# Side-chain replacements in a minibinder against Cas2

The target is the CRISPR-associated endoribonuclease Cas2 from a Thermoplasmatota archaeon, and the starting design is a 94-residue minibinder.

Target sequence: MYVVVVYDADSHEREIIRAILMRRLHWIQNSVFAGEVTQVAAKDLRDSLTKFVQESKVTFWMFDRKPDTFQIGTQDDEESIFM

Starting design: SNRYLSLAKPAIKIIRKELGVSSKELSKIFSAVAFKVLKGEEDEEEDDESEEFKKNEKIFKKLFSKVLKKNGVSLKEFFENPDGFDEIIALIRQ

A model of the two together, with the target as the first chain:
């Protein structure tokens, strides 16, 4: 499955949210992670965030496969993370 | 018990004593280091981080890496292992 995670982080929770998501997903941009994961891995991410997140809002968009993705706006960085 | 949790335990004890920060602050420092290592930008400074937080990140990274190296584990290997991560954060926050 493919997962996109978007969050609005409390200032005290931002670091732990990013660290948890970075274990299984690719960093897309500020407050956005995405990647291909198993159903078990996606559940593990939700369970981990549930343990430590109390003030932030974290939304999981879960898809059967990677949706068509377009990015507008340039960074001079590598953009291979949408694979 | 998870091997990496066993490695982290003594390292966290040393670092806690060295930094003298709250458990909550220590978990933020651990999480920031983990994120930067996993992103491949472990030396990157973030604009919204205080100078004290940046200093503590560097000390944490240095000491944690030193303990891991004695046991043949790199920072990258450690943080890429999904097992025991939540338990280590919980250990730090106790």
């Amino acid at each position: 499955m493919y997962v996109v995670v978007v969050y609005d982080a409390d200032s005290h929770e931002r670091e732990i949210i990013r660290a948890i998501l970075m274990r299984r997903l690719h960093w897309i941009q500020n407050s956005v992670f995405a990647g291909e994961v198993t159903q078990v891995a996606a559940k593990d991410l939700r369970d981990s965030l549930t343990k430590f997140v109390q003030e932030s809002k974290v939304t999981f968009w879960m898809f059967d496969r990677k949706p068509d993705t377009f990015q507008i706006g340039t960074q001079d960085d590598e953009e291979s993370i949408f694979m | 018990s998870n091997r990496y949790l066993s490695l982290a335990k003594p390292a966290i004890k040393i670092i806690r004593k060295e930094l003298g920060v709250s458990s909550k602050e220590l978990s933020k420092i651990f999480s920031a280091v983990a994120f930067k290592v996993l992103k491949g930008e472990e030396d990157e400074e973030e604009d919204d981080e205080s100078e004290e937080f940046k200093k503590n990140e560097k000390i944490f990274k240095k000491l944690f890496s030193k303990v891991l190296k004695k046991n043949g584990v790199s920072l990258k290997e450690f943080f890429e292992n999904p097992d025991g991560f939540d338990e280590i954060i919980a250990l730090i926050r106790q």

The binder sits against the target mainly through its second and fifth helices. From the second, Ser31, Phe35, Leu38 and Lys39 cover a helical stretch of the target between Glu15 and Arg23, along with the strand residues Trp27 and Phe33. From the fifth, Phe85, Asp86 and Ile89 meet that same stretch and the target's Ser48, Lys51 and Phe52. Binder loops add salt bridges from Glu46 and Asp48, and a backbone hydrogen bond from Pro82.

Every structure and effect described here comes from computation rather than measurement. Each step makes one or more replacements in the working design, the best so far, and is compared with it.

## Step 1: L38E/E46D

L38E/E46D renders the binder far less potent in predicted binding, and no reliable complex emerges. In the binder's second helix, Leu38 lies against the target's Met22 and Arg23, while the loop residue Glu46 pairs with the target's Arg14 and Arg18. Glutamate may put a charge in a greasy contact, and the shorter aspartate may not reach the arginines. Either could be responsible.

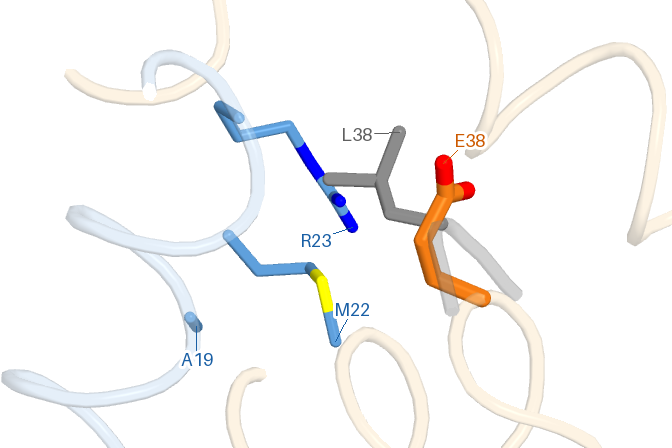
L38E beside the target's Ala19, Met22 and Arg23, with the old side chain gray, the new one orange and target residues blue. Each close-up shows one of several predicted models, with close polar atoms joined by dashes; the text goes by what most predictions agree on, which may be fewer bonds.

## Step 2: F85V

With F85V, the predicted hold on the target is much looser. Phe85, in the binder's fifth helix, rests on the target's Ala19 and Arg23. The variant cannot be placed with confidence, but valine is plausibly too small to cover the surface under the ring.

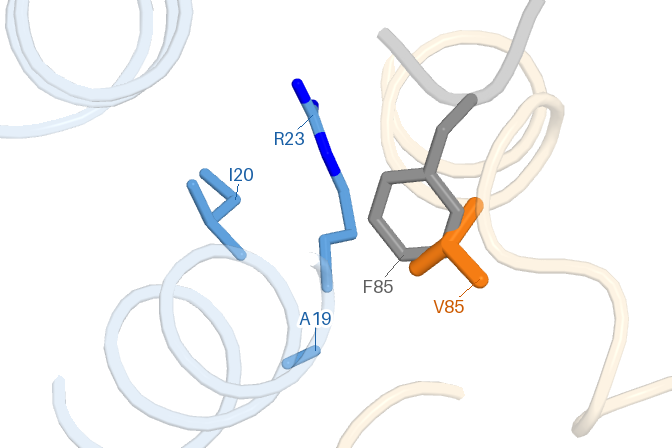
F85V with the target's Ala19, Ile20 and Arg23.

## Step 3: S31F/L38V

The S31F/L38V variant is dropped, as it is predicted to bind far worse. Its docking is uncertain. The binder's Ser31 sits against the target's Glu15 and Ile16, where a ring may be too bulky, and valine shortens the side chain facing the target's Met22 and Arg23. The two effects cannot be separated.

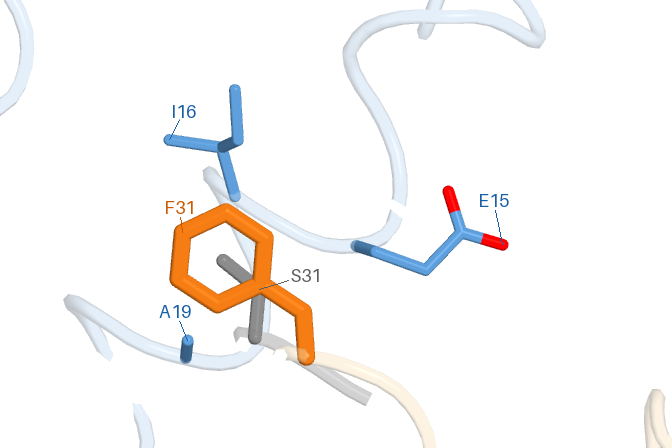
S31F with the target's Glu15, Ile16 and Ala19.

## Step 4: D86N

In the D86N variant, the modelled hold on the target is weaker. Asp86, in the binder's fifth helix, hydrogen-bonds to the target's Ser48, packs against Ser48 and Phe52, and forms a salt bridge with Lys51. Asparagine keeps the hydrogen bond and the Phe52 contact but loses the salt bridge and the packing on Ser48. Since the two side chains are similar in size, the charge is probably what matters.

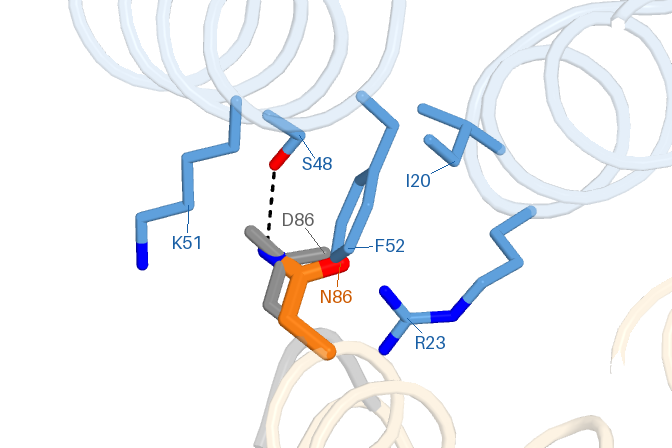
D86N with the target's Ile20, Arg23, Ser48, Lys51 and Phe52.

## Step 5: S31L

All told, the S31L variant is expected to bind more weakly. Leucine touches the target's Glu15 and Ile16 just as serine does, so the contacts alone do not explain the loss. The site may have little room, or may disfavor a hydrophobic group beside the glutamate.

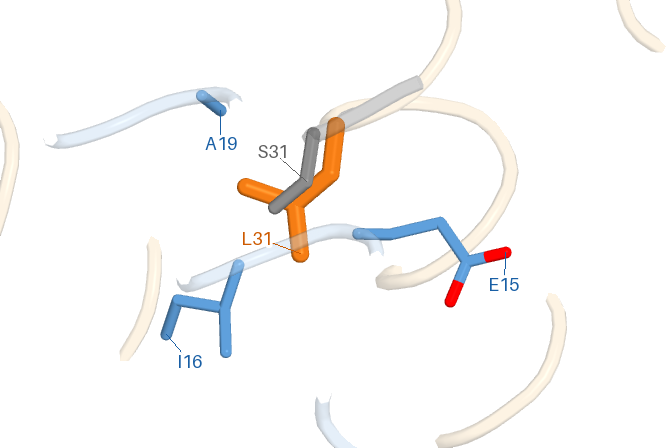
S31L with the target's Glu15, Ile16 and Ala19.

## Step 6: S31Q/L38V

Predicted binding by the S31Q/L38V variant trails far behind that of the working design, with no dependable arrangement of the chains. Glutamine is polar like serine, but asks for more space beside the target's Glu15 and Ile16. Valine again replaces the binder's Leu38 and could account for the loss by itself.

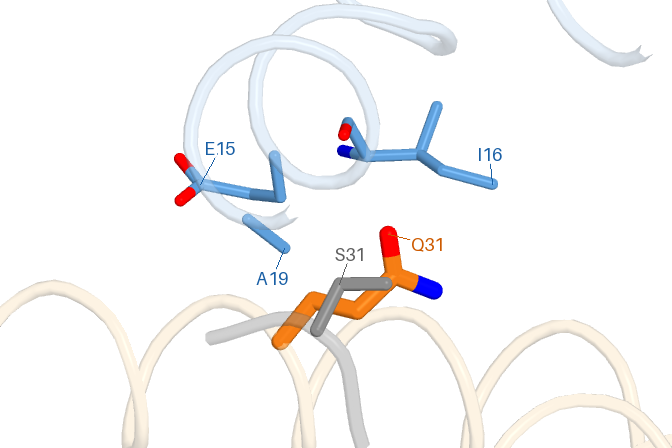
S31Q with the target's Glu15, Ile16 and Ala19.

## Step 7: F35I/R93E

F35I/R93E makes the binder much less potent in the prediction, and leaves its placement unresolved. The binder's Phe35 spans the target's Arg18, Met22, Trp27 and Phe33, whereas Arg93, at the end of the fifth helix, only grazes the target's Ile16 and Phe52. Losing the ring seems the likelier cause, though the charge reversal may contribute.

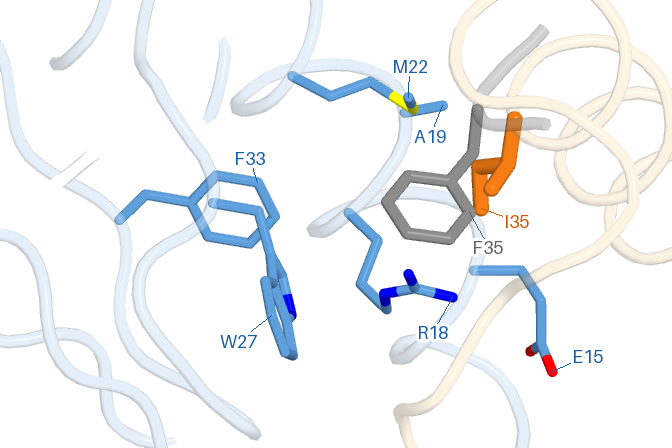
F35I with the target's Glu15, Arg18, Ala19, Met22, Trp27 and Phe33.

## Step 8: A32H

The change to A32H greatly loosens the computed hold on the target. Ala32, in the binder's second helix, makes only glancing contact with the target's Glu15. No convincing complex forms with histidine, which suggests that a lightly touching position can still lack room for a ring.

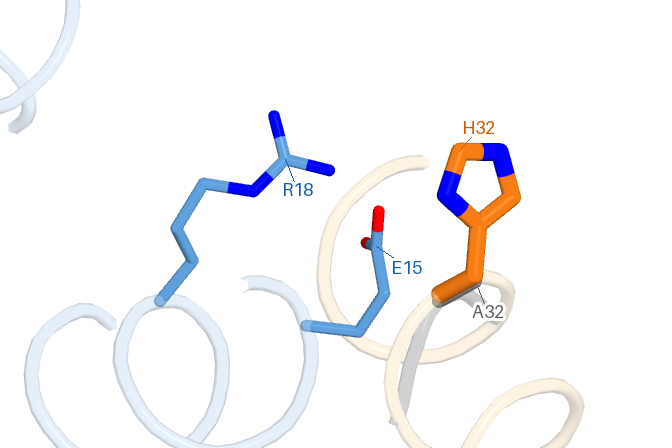
A32H with the target's Glu15 and Arg18.

## Step 9: K39I

The K39I variant is set aside, with far poorer predicted binding and no settled position on the target. The binder's Lys39 lies against the target's Met22 and Trp27. Lysine can lay its long hydrocarbon stem on such residues while keeping its charge in water, and the short, branched isoleucine probably cannot match that reach.

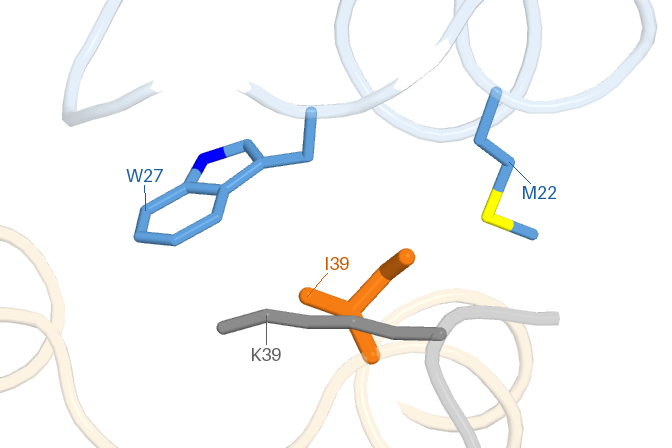
K39I with the target's Met22 and Trp27.

## Step 10: S31Q/A90E

In the S31Q/A90E variant, the predicted hold is much weaker and the binding geometry is undetermined. Glutamine may crowd the target's Glu15 and Ile16. In the binder's fifth helix, Ala90 just brushes the target's Phe52, and glutamate would bring a charge toward that nonpolar ring. Neither replacement is tested alone.

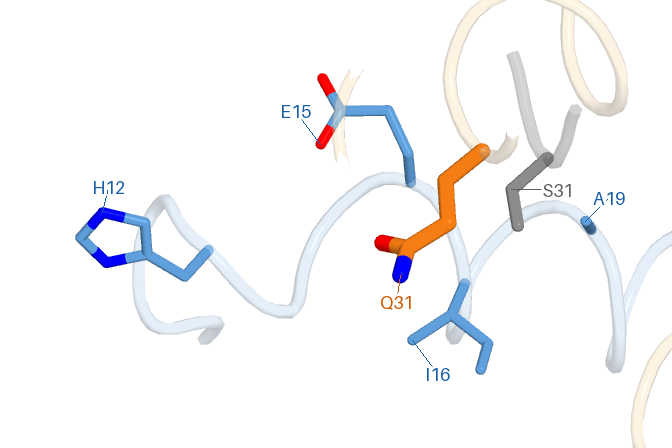
S31Q with the target's His12, Glu15, Ile16 and Ala19.

## Step 11: L38V/F85R

Overall, the L38V/F85R variant is computed to bind far more weakly, and it does not dock reliably. Both replaced residues normally pack against the target's Arg23. Valine may withdraw part of that packing, while arginine exchanges a ring for a positive charge that Arg23 could repel. The share of each is unknown.

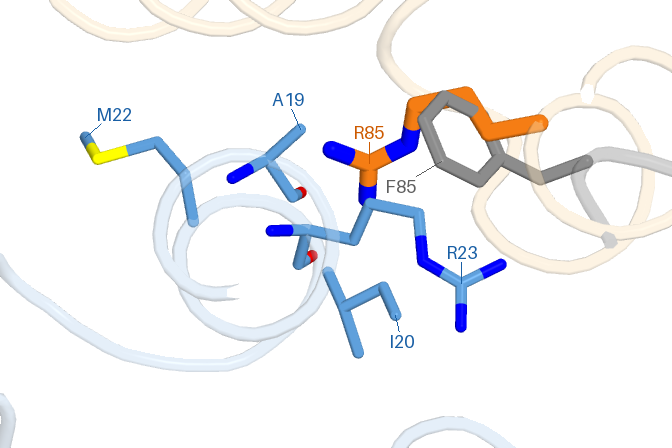
F85R, with the variant laid onto the earlier design's pose, beside the target's Ala19, Ile20, Met22 and Arg23.

## Step 12: F35T

Predicted binding by the F35T variant falls far short of the working design's, with no trustworthy complex. Threonine is small and partly polar, a poor substitute for a ring among the target's Arg18, Met22, Trp27 and Phe33. This single replacement shows that losing the binder's Phe35 is enough to cause a large drop.

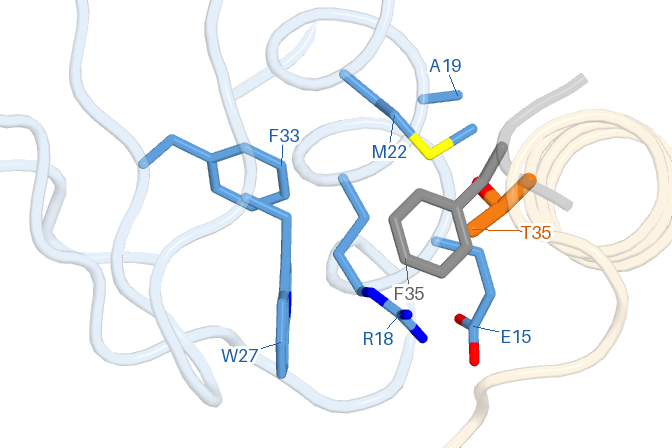
F35T with the target's Glu15, Arg18, Ala19, Met22, Trp27 and Phe33.

## Step 13: F85Y

F85Y renders the binder less potent in modelled binding. Tyrosine keeps the contacts with the target's Ala19 and Arg23 and adds Ile20. Elsewhere, the binder's Lys28 gains the target's His12, while Leu38 loses Arg23. The hydroxyl may shift the fit or be awkward to bury, although keeping a ring costs less than valine does.

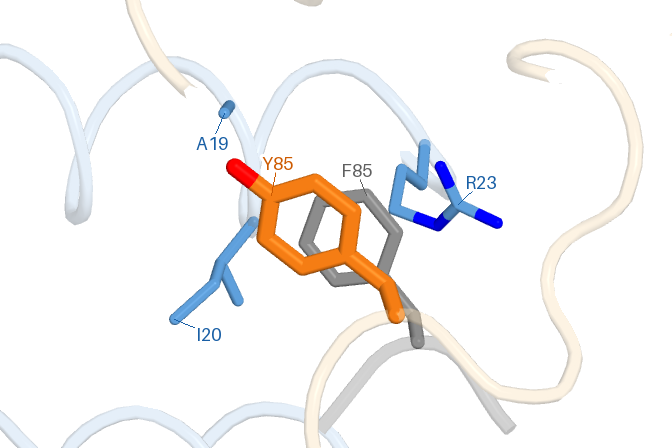
F85Y with the target's Ala19, Ile20 and Arg23.

## Step 14: F85S

Under F85S, the expected hold on the target becomes far looser, and the binder finds no clear placement. Serine offers almost no nonpolar surface to the target's Ala19 and Arg23. Taken with the other variants here, this points to a site that favors a large ring without a polar tip.

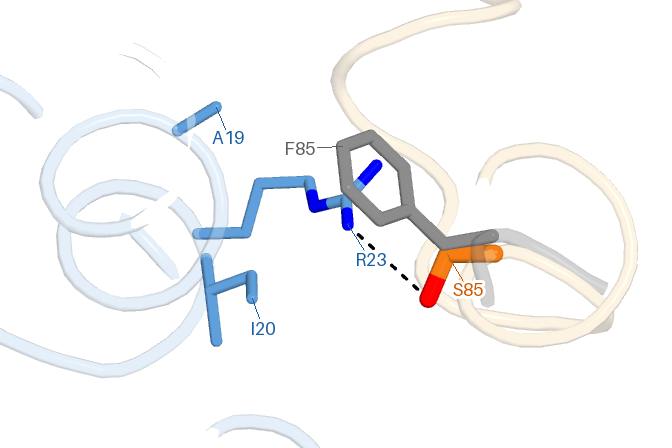
F85S with the target's Ala19, Ile20 and Arg23.

## Step 15: A90L

The A90L variant is a keeper, predicted to bind the target better. Where the binder's alanine hardly reaches the target's Phe52, leucine packs against it. The gain likely comes from covering more of the ring with a nonpolar side chain, something the glutamate of step 10 is ill suited to do. Leu90 is carried forward in the working design.

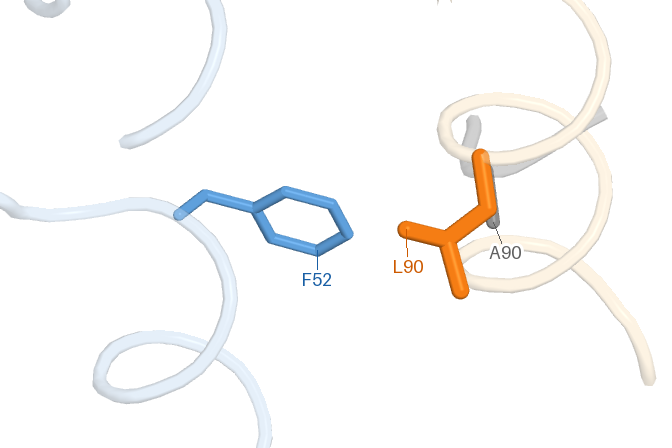
A90L with the target's Phe52.

## Step 16: E80M

In the E80M variant, the predicted hold is about unchanged. Neither glutamate nor methionine at this position in the binder's fourth helix keeps steady contact with the target. The binder's Asp86 gains packing on the target's Lys51 without evident benefit, and Glu80 stays.

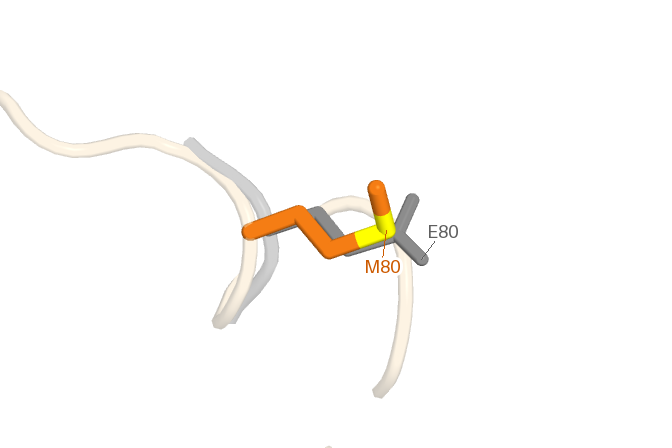
E80M, with no target residue close enough to be drawn.

## Step 17: L38I

On balance, the L38I variant is predicted to bind much more weakly. Isoleucine keeps the contact with the target's Met22 but loses Arg23, and the binder's Glu46 loses its salt bridges to the target's Arg14 and Arg18. Leucine and isoleucine are isomers, so shape is the likely cause. Branching next to the backbone may disturb the fit, which could also apply to the earlier valine variants.

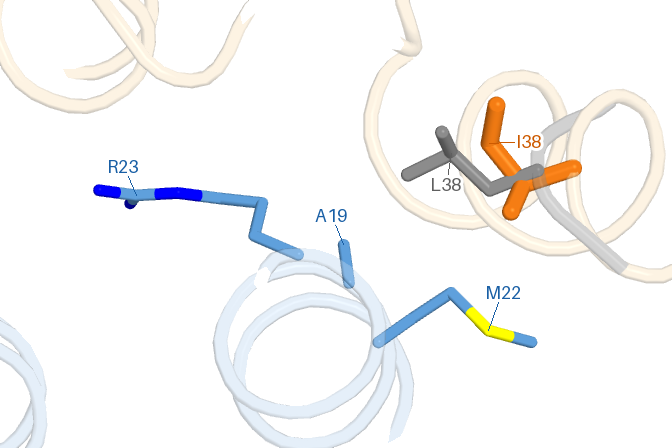
L38I with the target's Ala19, Met22 and Arg23.

## Step 18: P82A/R93M

Computed binding by the P82A/R93M variant surpasses that of the working design. In the binder's loop, Ala82 keeps the backbone hydrogen bond that proline makes to the target's Arg23, and the binder's Phe79 gains one to the same residue. Met93 packs on the target's Phe52, which arginine only skims, and the binder's Asp86 adds packing on the target's Lys51. A more adaptable loop, better cover for Phe52, or both could explain the gain. Both replacements are carried forward.

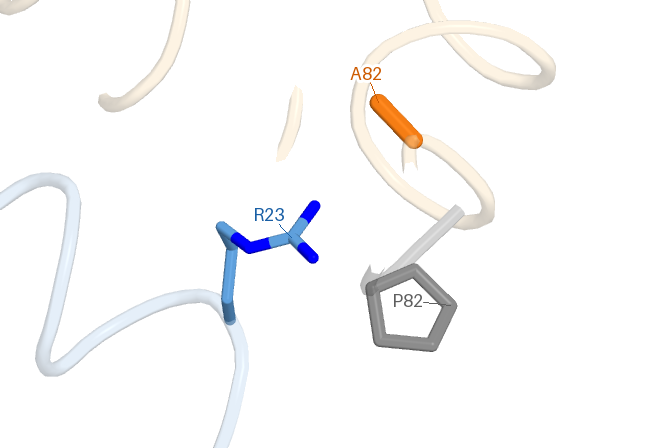
P82A, with the old binder laid onto the new pose, beside the target's Arg23.

## Step 19: K39R/D47E

K39R/D47E leaves the binder less potent in predicted binding. The binder's Arg39 still packs on the target's Met22 and Trp27, but brings its positive charge close to the target's Arg18. Loop position 47 of the binder has no lasting target contact as either acid. Repulsion from Arg18 is thus a plausible cause, though not an isolated one, and neither replacement is kept.

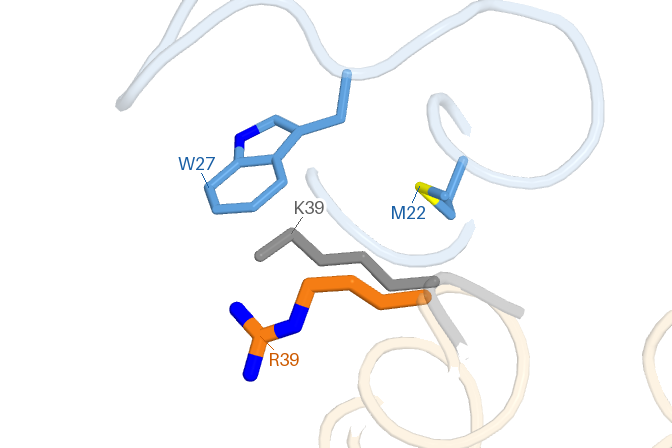
K39R with the target's Met22 and Trp27.

## The resulting design

The best design overall carries P82A/A90L/R93M. It is predicted to bind far better than the starting design, and its interface is modelled with confidence.

Final design: SNRYLSLAKPAIKIIRKELGVSSKELSKIFSAVAFKVLKGEEDEEEDDESEEFKKNEKIFKKLFSKVLKKNGVSLKEFFENADGFDEIILLIMQ

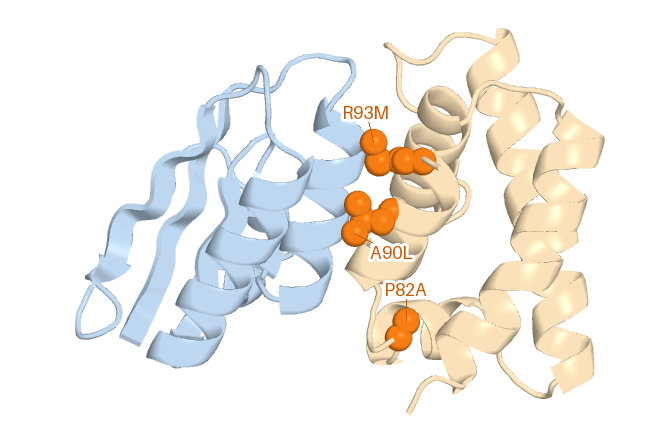
The whole final complex, with the target pale blue, the binder pale orange and the side chains that differ from the start as orange spheres.

## What this target wants from a binder

The predictions favor a closely fitted nonpolar core. The binder's Phe35 covers the target's Arg18, Met22, Trp27 and Phe33, and its Phe85 covers Ala19, Ile20 and Arg23. Binder position 38 favors leucine, even over isoleucine, and position 39 favors lysine's long stem against the target's Met22 and Trp27. Small side chains appear to suit binder positions 31 and 32, beside the target's Glu15.

Around this core, the predictions favor acids facing the target's basic residues. The clearest case is the binder's Asp86 with the target's Lys51, while the binder's Glu46 and Asp48 engage the target's Arg14 and, for Glu46, Arg18. The backbone at binder positions 79 and 82 hydrogen-bonds to the target's Arg23.

The predicted gains involve nonpolar cover for the target's Phe52, where the binder's Leu90 and Met93 join Ile89. Leu90 helps by itself, whereas Met93 is supported only together with Ala82. The changes to avoid are shrinking either core ring, adding a hydroxyl at position 85, branching near the backbone at 38 or 39, enlarging 31 or 32, neutralizing Asp86 and, less certainly, bringing positive charge toward the target's arginines.